Target, a BFN domain-containing protein: MAVRVKARVRSGGNEIIGYALVNSGYETDSPELLVPSEMAEALGVYPNVKEAVVERYRAVGGSEVRMLRLREAGEVEVLAEGRSSQPVRCDLVVSEGEDELIISDKLASKLGIVIIDPGEGVWCFRDELGKRERR

Starting antibody Fv: VH: QVQLVQSGAEVKKPGASVKVSCKASGYTFKYGYMHWVRQAPGQRPEWMGWIIPIDGETKYSQKFQDRVNLTRDTSASTVFMELINLRFEDTAIYYCIRPGYAGPWGQGTLVTVSS VL: EIVLTQSPLSLPVTLGQPASISCRSSQDLNKDLVDNSLNWFQQRPGQSPRRLIYKVSERDSGVPDRFSGSGSGTDFTLRISRVEAEDIGVYYCMQNPGTPPTFGQGTRLEIK

In silico complex, binder last:
């Protein structure tokens, strides 16, 4: 299984907590967080979106998926036993049908996440490399 | 639109327990800390603990950890605060509060402890 | 535990005049993104607290622009540019997400 972390997401004075998949290969130009529509509703940024950019994607198998990009709308913090990451500002990309947050590579880098063993879900913060491992 | 509706006021004797419910509507309940805070008459609000409904994780104030228990029923979008071994000093309004302390708070549940 | 100390504890004000409430933290709240953690609440008589300000200076939805927050580090201020009769109540600063979350003692705003 892949690395998953507990994340706090804040936007506009609201917040949620959820588990986020750290997906190596989710490459972006800027830090972004893929947010399930149900979580985006809890965060207060969906469905009444303003200044969102509608993006269309093709899933494997040819079906079309629409996503809403909210630029610089979120702040993300990794919550771990005994500490948290620095909060990182990012785009929120709202996706219907997903049930977990997905952290882009650029966002993971800024959060200081280092994947140690993706098959066992083992990771650490960059400043803990060689000293501590987390699951 | 967002609403936290708490169970009604309670009168209890010292040594009894109370369980206050808080039903959420108007947002997806399970994501984030649900806080419990009490306010004794004329006093500042005092944090008691939080629960994360998605996994049931709790954190309690050191003052209350031996006497408070937070639980949830995700299918009913409801959290519960139980306080045992009530004392006169537990007379207060008890509030549930959504993540981030964004409004509105629950309407409050007055718990009166008297003999 | 982070202790928040408010001053004054009682603030009589003439209608239309400005008011200023100070909150001092026992710990530096502005170290990283600590300005995200200082909030101000208004509690009108007989009501539950209402958040006015989050992240030190951001007004919550529906809060009049006569309310403003400022500060950093250990010193924070809530300002009301012109006090109105509806502003009567107790004002609390609160820090979150420090563990535990804590409130200041409150400042009772009264009209002279």
């Amino acid at each position: 299984m892949a690395v998953r972390v507990k994340a706090r997401v804040r936007s506009g004075g609201n917040e949620i907590i959820g588990y986020a998949l750290v997906n190596s290969g989710y490459e972006t130009d800027s830090p972004e967080l893929l947010v399930p529509s149900e979580m985006a509703e809890a965060l207060g940024v969906y469905p009444n979106v303003k200044e969102a950019v509608v993006e269309r994607y093709r899933a494997v198998g040819g079906s079309e998926v629409r996503m809403l990009r909210l630029r610089e709308a979120g702040e993300v913090e990794v919550l771990a036993e005994g500490r948290s990451s620095q909060p990182v500002r990012c785009d929120l990309v709202v996706s219907e049908g997903e049930d977990e947050l997905i952290i882009s590579d650029k966002l993971a880098s800024k959060l200081g996440i280092v994947i140690i063993d993706p098959g066992e879900g083992v990771w650490c913060f960059r400043d803990e490399l060689g000293k501590r491992e987390r699951r | 639109q967002v609403q936290l509706v708490q169970s009604g006021a309670e009168v209890k004797k010292p040594g009894a327990s109370v369980k206050v419910s808080c039903k959420a509507s108007g947002y997806t309940f399970k994501y984030g800390y649900m806080h419990w805070v009490r306010q004794a008459p004329g006093q500042r609000p005092e944090w008691m603990g939080w629960i994360i409904p998605i996994d049931g994780e709790t954190k309690y104030s050191q003052k209350f950890q031996d006497r408070v228990n937070l639980t949830r029923d995700t299918s009913a979008s409801t959290v519960f605060m139980e306080l045992i071994n009530l004392r006169f000093e537990d007379t207060a309004i008890y509030y549930c509060i959504r993540p981030g302390y964004a409004g509105p708070w629950g309407q409050g549940t007055l718990v009166t402890v008297s003999s | 535990e982070i202790v928040l100390t408010q001053s004054p504890l009682s603030l009589p004000v003439t209608l239309g005049q400005p008011a200023s409430i100070s909150c001092r933290s026992s710990q530096d709240l502005n170290k990283d993104l600590v300005d995200n953690s200082l909030n101000w609440f208004q509690q009108r008589p007989g009501q539950s607290p209402r958040r006015l300000i989050y992240k030190v200076s951001e007004r919550d939805s529906g809060v009049p622009d006569r309310f403003s927050g400022s500060g950093s580090g250990t010193d924070f201020t809530l300002r009301i540019s012109r006090v109105e009769a509806e502003d009567i109540g107790v004002y609390y600063c609160m820090q979150n997400p420090g563990t535990p979350p804590t409130f200041g003692q409150g400042t009772r705003l009264e009209i002279k």

The site spans the target's strand residues Lys6, Arg8, Arg10, Asn14 to Tyr19, Glu75 and Leu79, loop residues Gly12, Gly13 and Gln86, and helical Glu38, Met39 and Ala42. Numbering is sequential along each chain. Antibody residues are marked VH or VL, and unmarked residues are the target's. All structures and binding effects here come from computation, not experiment.

## Candidate 1

Is VH P99R/A102G predicted to weaken or strengthen binding? It weakens it relative to the starting design. In CDR-H3, VH Pro99 rests against Glu15, while VH Ala102 grazes Gly13 and Asn14. The candidate has no reliable pose. Losing proline and adding glycine may make the loop too flexible.

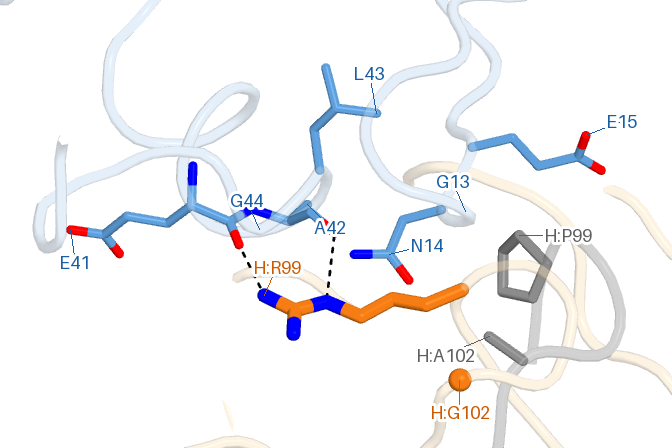
VH P99R/A102G near Gly13, Asn14 and Glu15, with old side chains gray, new ones orange and target residues blue. Here and below, any dashes link polar atoms that lie close in one sampled model; the discussion ignores those that don't recur across predictions.

## Candidate 2

Should we worry about VH D55V/R98F with VL N36W? Yes, binding is predicted to worsen. VH Asp55 in CDR-H2 forms a salt bridge with Lys6 and a hydrogen bond to Tyr19, and VH Arg98 bonds to the Ala42 backbone. Hydrophobic side chains can do neither job. VL Asn36 has no stable contact to lose. No dependable pose emerges, and the three effects cannot be separated.

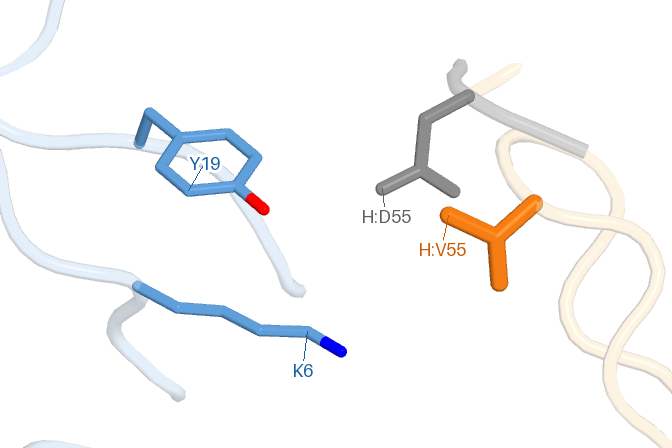
VH D55V beside Lys6 and Tyr19.

## Candidate 3

Is VH D55S with VL L33F/Y54H a favourable change? No, the prediction is unfavourable. Serine lacks the charge that pairs VH Asp55 with Lys6. Histidine may not match the reach of framework VL Tyr54, which lies against Gly12 and Gly13 and bonds to the Gly12 backbone. VL Leu33 has no lasting contact. With the pose uncertain, these explanations are tentative.

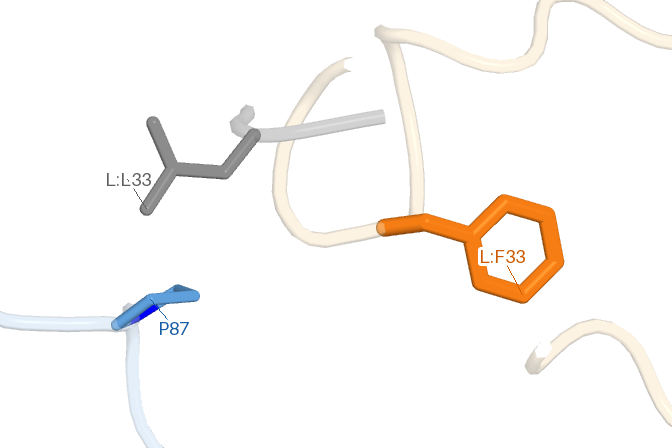
VL L33F near Pro87, with the candidate laid onto the earlier pose.

## Candidate 4

Is VH M34L/I52E deleterious to binding? No, it is predicted to be highly advantageous. VH position 52 in CDR-H2 trades packing on Ile17 for a salt bridge with Lys6, while VH position 34 stays out of contact. VH Lys30 gains a salt bridge with Glu38, though VH Asp55 loses its bonds to Lys6 and Tyr19, and VH Tyr33 its bond to Arg8.

The new acid plausibly suits this basic patch, but it is not tested alone. Both replacements carry forward in the best design so far.

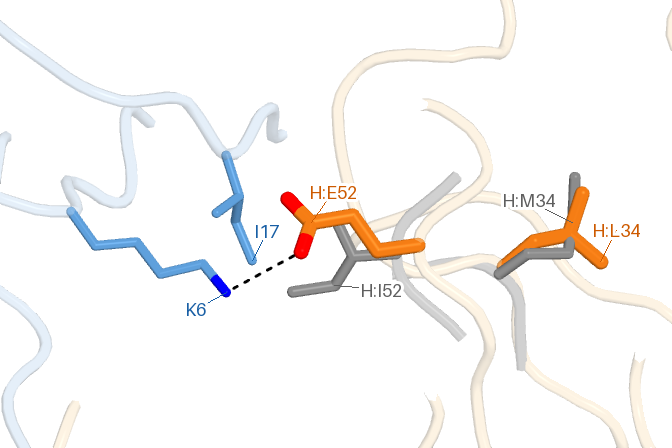
VH M34L/I52E, shown with Lys6 and Ile17.

## Candidate 5

How does predicted affinity change with VH Y101N/A102G and VL D32G? It falls sharply. Neither VH Tyr101 nor VL Asp32 holds a steady contact, and VH Ala102 only brushes Gly13 and Asn14, so lost contacts explain little. The candidate cannot be placed confidently, perhaps because two new glycines loosen its loops.

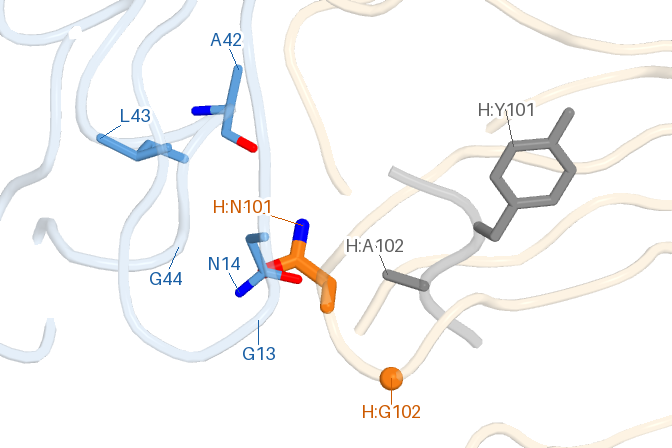
VH Y101N/A102G laid onto the earlier pose, near Gly13, Asn14 and Ala42.

## Candidate 6

Does VH Y101N with VL S37E weaken or strengthen binding? Neither, as predicted binding is about level. Both positions gain contacts where they had no steady ones. VH Asn101 packs against Asn14 and bonds to the Glu15 backbone, and VL Glu37 in CDR-L1 pairs with Arg10. The backbones of VH Tyr31 and VH Ala102 also bond to Ile17 and Asn14, respectively. Losing the bridge from VH Lys30 to Glu38 may offset these gains. The pair is not adopted.

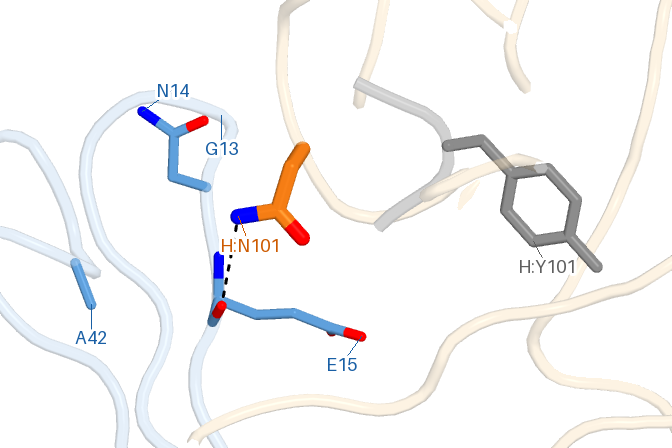
VH Y101N near Asn14 and Glu15, with the old binder laid onto the new pose.

## Candidate 7

Is there reason to fear VH T28S with VL Y54F? No, it seems to leave predicted binding alone, and the best design so far stands. VH Ser28 touches Glu38 as threonine did. VL Phe54 still covers Gly12 and Gly13 but loses tyrosine's hydrogen bond, which in this design goes to the Gly13 backbone. The ring appears to matter more than its hydroxyl.

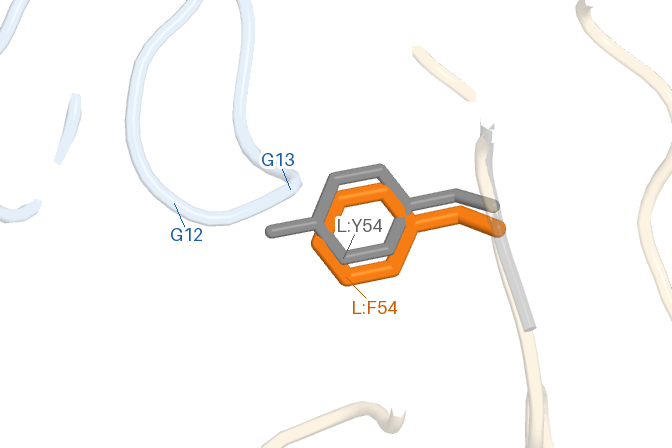
VL Y54F against Gly12 and Gly13.

## Candidate 8

Would VH Y33L with VL V34P be favourable? No, it is modelled as unfavourable. VH Leu33 in CDR-H1 keeps the packing on Ile17, and VL Pro34 packs against Pro87, which valine only skimmed. VH Asp55 regains Lys6 while VH Lys30 loses Glu38. These contacts give no clear cause, though losing the broad aromatic ring or constraining CDR-L1 could contribute.

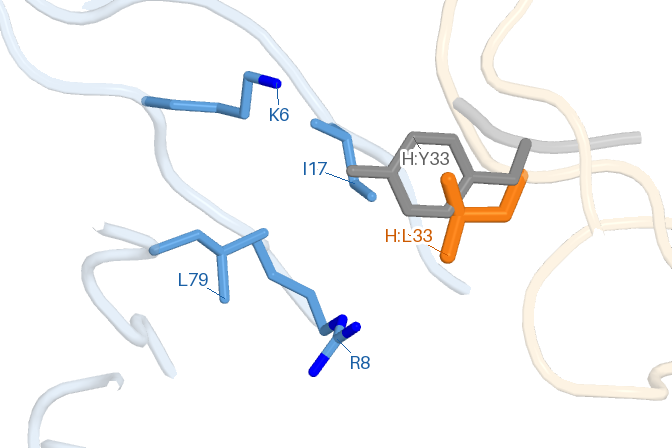
VH Y33L among Lys6, Arg8, Ile17 and Leu79.

## Candidate 9

Is VH Y31W/R98L deleterious? Yes, severely so in the prediction, and no trustworthy pose remains. VH Tyr31 nestles among Ile16, Glu38, Met39 and Ala42 and hydrogen-bonds to Glu38. Tryptophan may be too bulky for that space between strand and helix. Leucine also cannot make the hydrogen bond that VH Arg98 now offers Asn14.

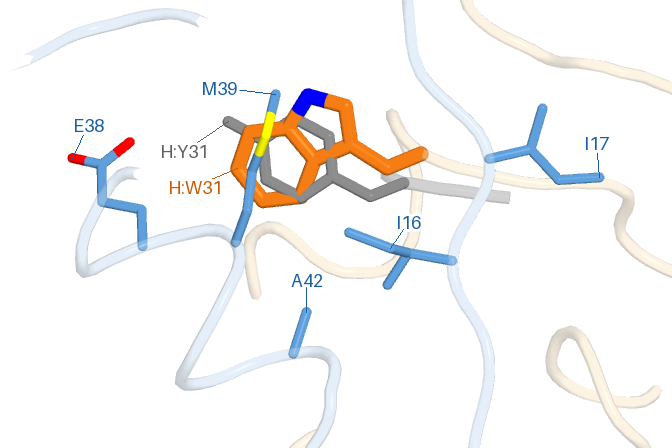
VH Y31W among Ile16, Glu38, Met39 and Ala42.

## Candidate 10

What happens to predicted affinity with VH R98S/A102H? It falls. VH Ser98 gives up arginine's bond to Asn14, while VH His102 packs and bonds there in place of alanine's light touch. The pose shifts, parting VH Thr28 from Glu38 and VL Lys55 from Glu75, although VH Asp55 recovers Lys6. The local gain may not repay the wider disturbance.

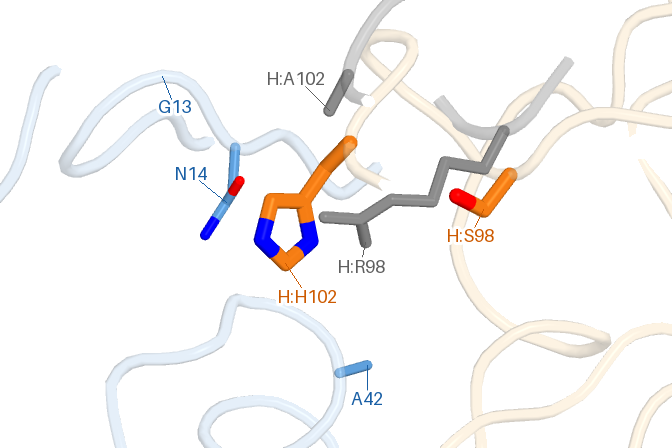
VH R98S/A102H near Gly13, Asn14 and Ala42.

## Candidate 11

Does VL V34L/D35S weaken or strengthen binding? Neither, as the prediction barely moves, and the best design so far is unchanged. VL Val34 only skims Pru87's position, while VL Asp35 pairs with Arg10 but also sits near the like charge of Glu77. Neither replacement keeps a stable contact. Removing an attraction and a repulsion together may roughly cancel.

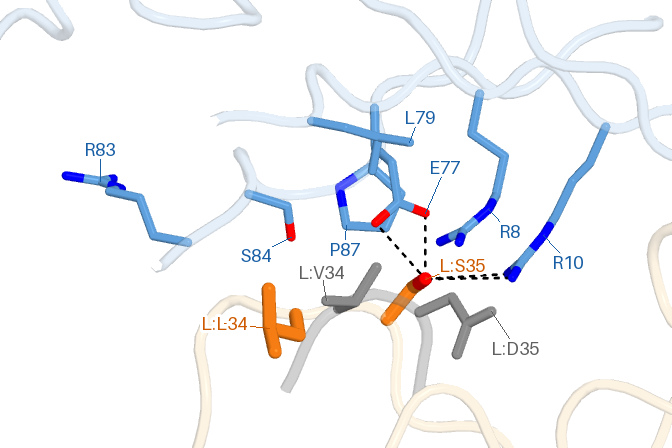
VL V34L/D35S near Arg10, Glu77 and Pro87.

## Candidate 12

Might VH Y101N with VL L33D/S37E wreck binding? No, it is expected to enhance it. As in candidate 6, VH Asn101 engages Asn14 and the Glu15 backbone, and VL Glu37 pairs with Arg10. The pose shifts: VH Tyr31 bonds backbone to backbone with Ile17, VH Tyr33 regains Arg8, and VH Glu52 packs on Ile17. Glu38 loses its contacts with VH Thr28 and VH Lys30, and its hydrogen bond to VH Tyr31.

Only VL L33D distinguishes this from candidate 6. Neither leucine nor aspartate holds the target there, so its benefit is presumably indirect. All three replacements join the best design so far.

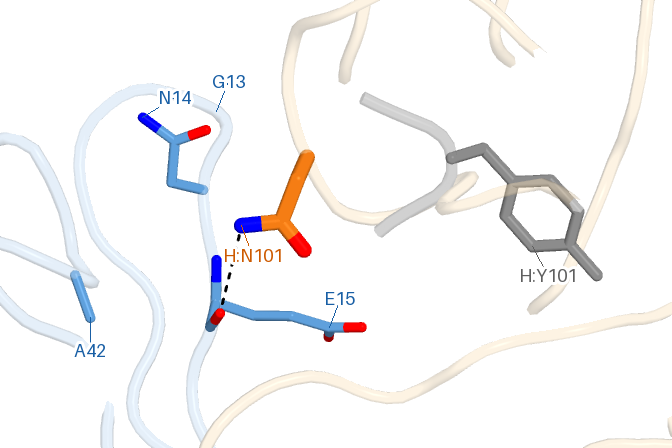
VH Y101N beside Asn14 and Glu15, with the old binder laid onto the new pose.

## Candidate 13

Is VH G100A with VL D32V/Y54R a favourable change? No, it is computed to be very unfavourable, with no credible pose. VH Gly100 bonds backbone to backbone with Glu15, where even a methyl group might alter the fit. Arginine removes the VL Tyr54 ring from Gly12 and Gly13, while VL Asp32 had only a glancing contact with Gln86 to lose.

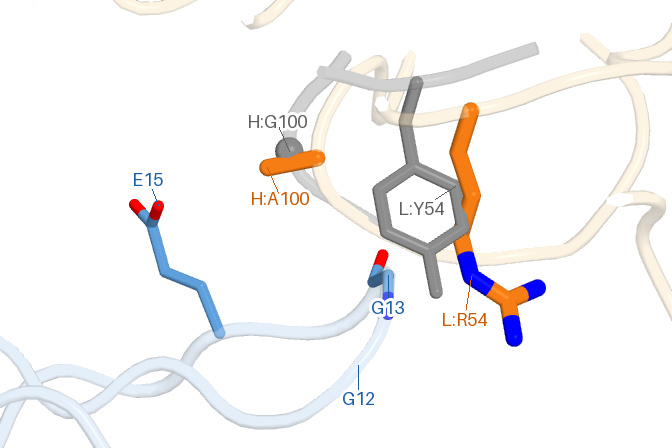
VH G100A and VL Y54R near Gly12, Gly13 and Glu15.

## Candidate 14

Is VH D55L/G100S/N101Y deleterious? Yes, predicted binding is much poorer. VH Leu55 packs on Ile17 but forfeits the bonds to Lys6 and Tyr19. VH Ser100 and VH Tyr101 both lose their bonds to the Glu15 backbone and merely brush Asn14, with the serine also skimming Glu41 to Gly44. The pose moves, and VH Glu52 loses Lys6 and VH Tyr33 its bond to Arg8. Added packing seems a poor substitute for this polar network.

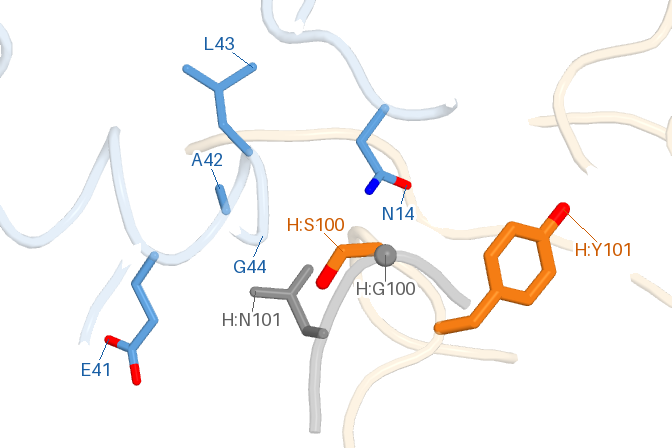
VH G100S/N101Y near Asn14 and Glu41 to Gly44, with the old binder laid onto the new pose.

## Candidate 15

How does predicted affinity respond to VH Y33H/D55Y with VL Y54S? It drops steeply, leaving the pose unresolved. The replacements remove the VH Tyr33 ring from Arg8 and Ile17, the VH Asp55 charge from Lys6, and the VL Tyr54 ring from Gly12 and Gly13. Any of these losses could contribute.

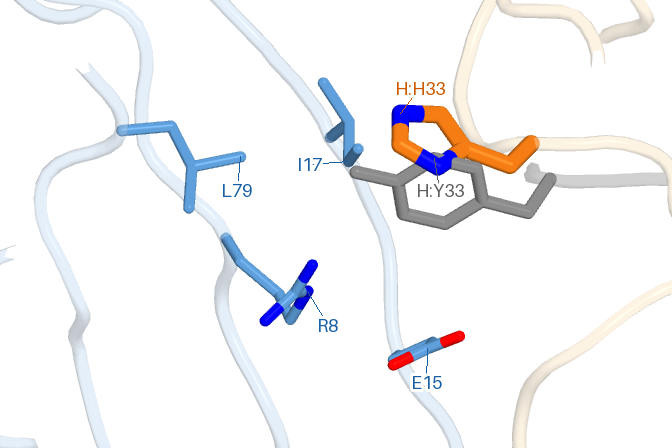
VH Y33H laid onto the earlier pose, near Arg8, Glu15 and Ile17.

## Candidate 16

Does VH G100L with VL K55Y weaken or strengthen binding? It is predicted to weaken it greatly. VH Leu100 keeps the backbone bond to Glu15, adds one to Asn14 and packs on Glu15. VL Tyr55 in CDR-L2 grazes Glu75, as lysine did, and also Arg10. VH Tyr33 loses its bond to Arg8, but the contacts hardly explain so large a fall. Loop strain or the lost positive charge near Glu75 may matter.

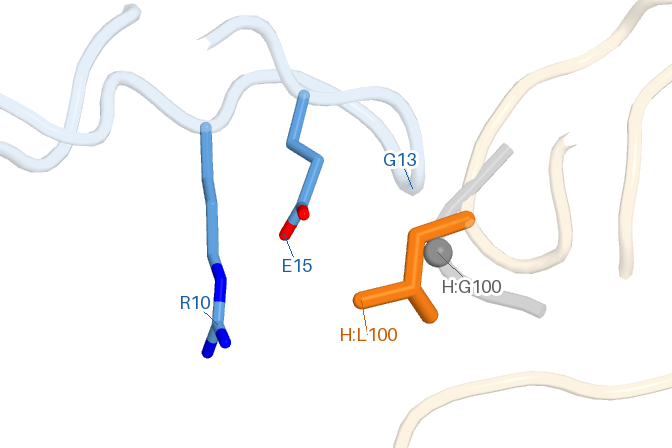
VH G100L near Arg10, Gly13 and Glu15.

## What the target wants

Candidate 12 is the best overall, carrying VH M34L/I52E/Y101N and VL L33D/S37E. Its predicted binding is far better than the starting design's, with a moderately confident interface.

Final sequence: VH: QVQLVQSGAEVKKPGASVKVSCKASGYTFKYGYLHWVRQAPGQRPEWMGWIEPIDGETKYSQKFQDRVNLTRDTSASTVFMELINLRFEDTAIYYCIRPGNAGPWGQGTLVTVSS VL: EIVLTQSPLSLPVTLGQPASISCRSSQDLNKDDVDNELNWFQQRPGQSPRRLIYKVSERDSGVPDRFSGSGSGTDFTLRISRVEAEDIGVYYCMQNPGTPPTFGQGTRLEIK

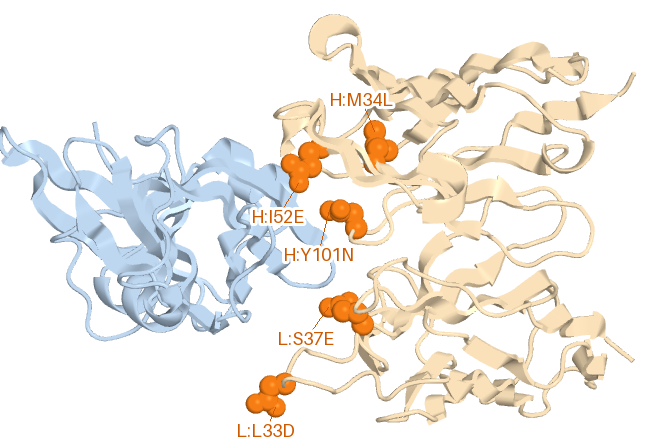
The final complex, with the target pale blue, the binder pale orange and side chains that differ from the start as orange spheres.

The predictions favour acids facing the target's basic strand residues: VH Glu52, VH Asp55 and VH Glu57 around Lys6, and VL Glu37 at Arg10. VL Asp33 seems to help without direct contact.

They also favour aromatic rings at three places. VH Tyr31 fits between Ile16 and the helix, VH Tyr33 lies over Arg8 and Ile17, and VL Tyr54 covers Gly12 and Gly13, where phenylalanine also appears tolerated. In CDR-H3, compact VH Gly100, VH Asn101 and VH Ala102 supply hydrogen bonds along Asn14 and Glu15.

The predictions argue against removing the acid at VH position 55, putting any side chain on VH Gly100, replacing VH Arg98 or VH Ala102, and changing the size of those rings. Each such change appears only alongside others, so these warnings remain inferences.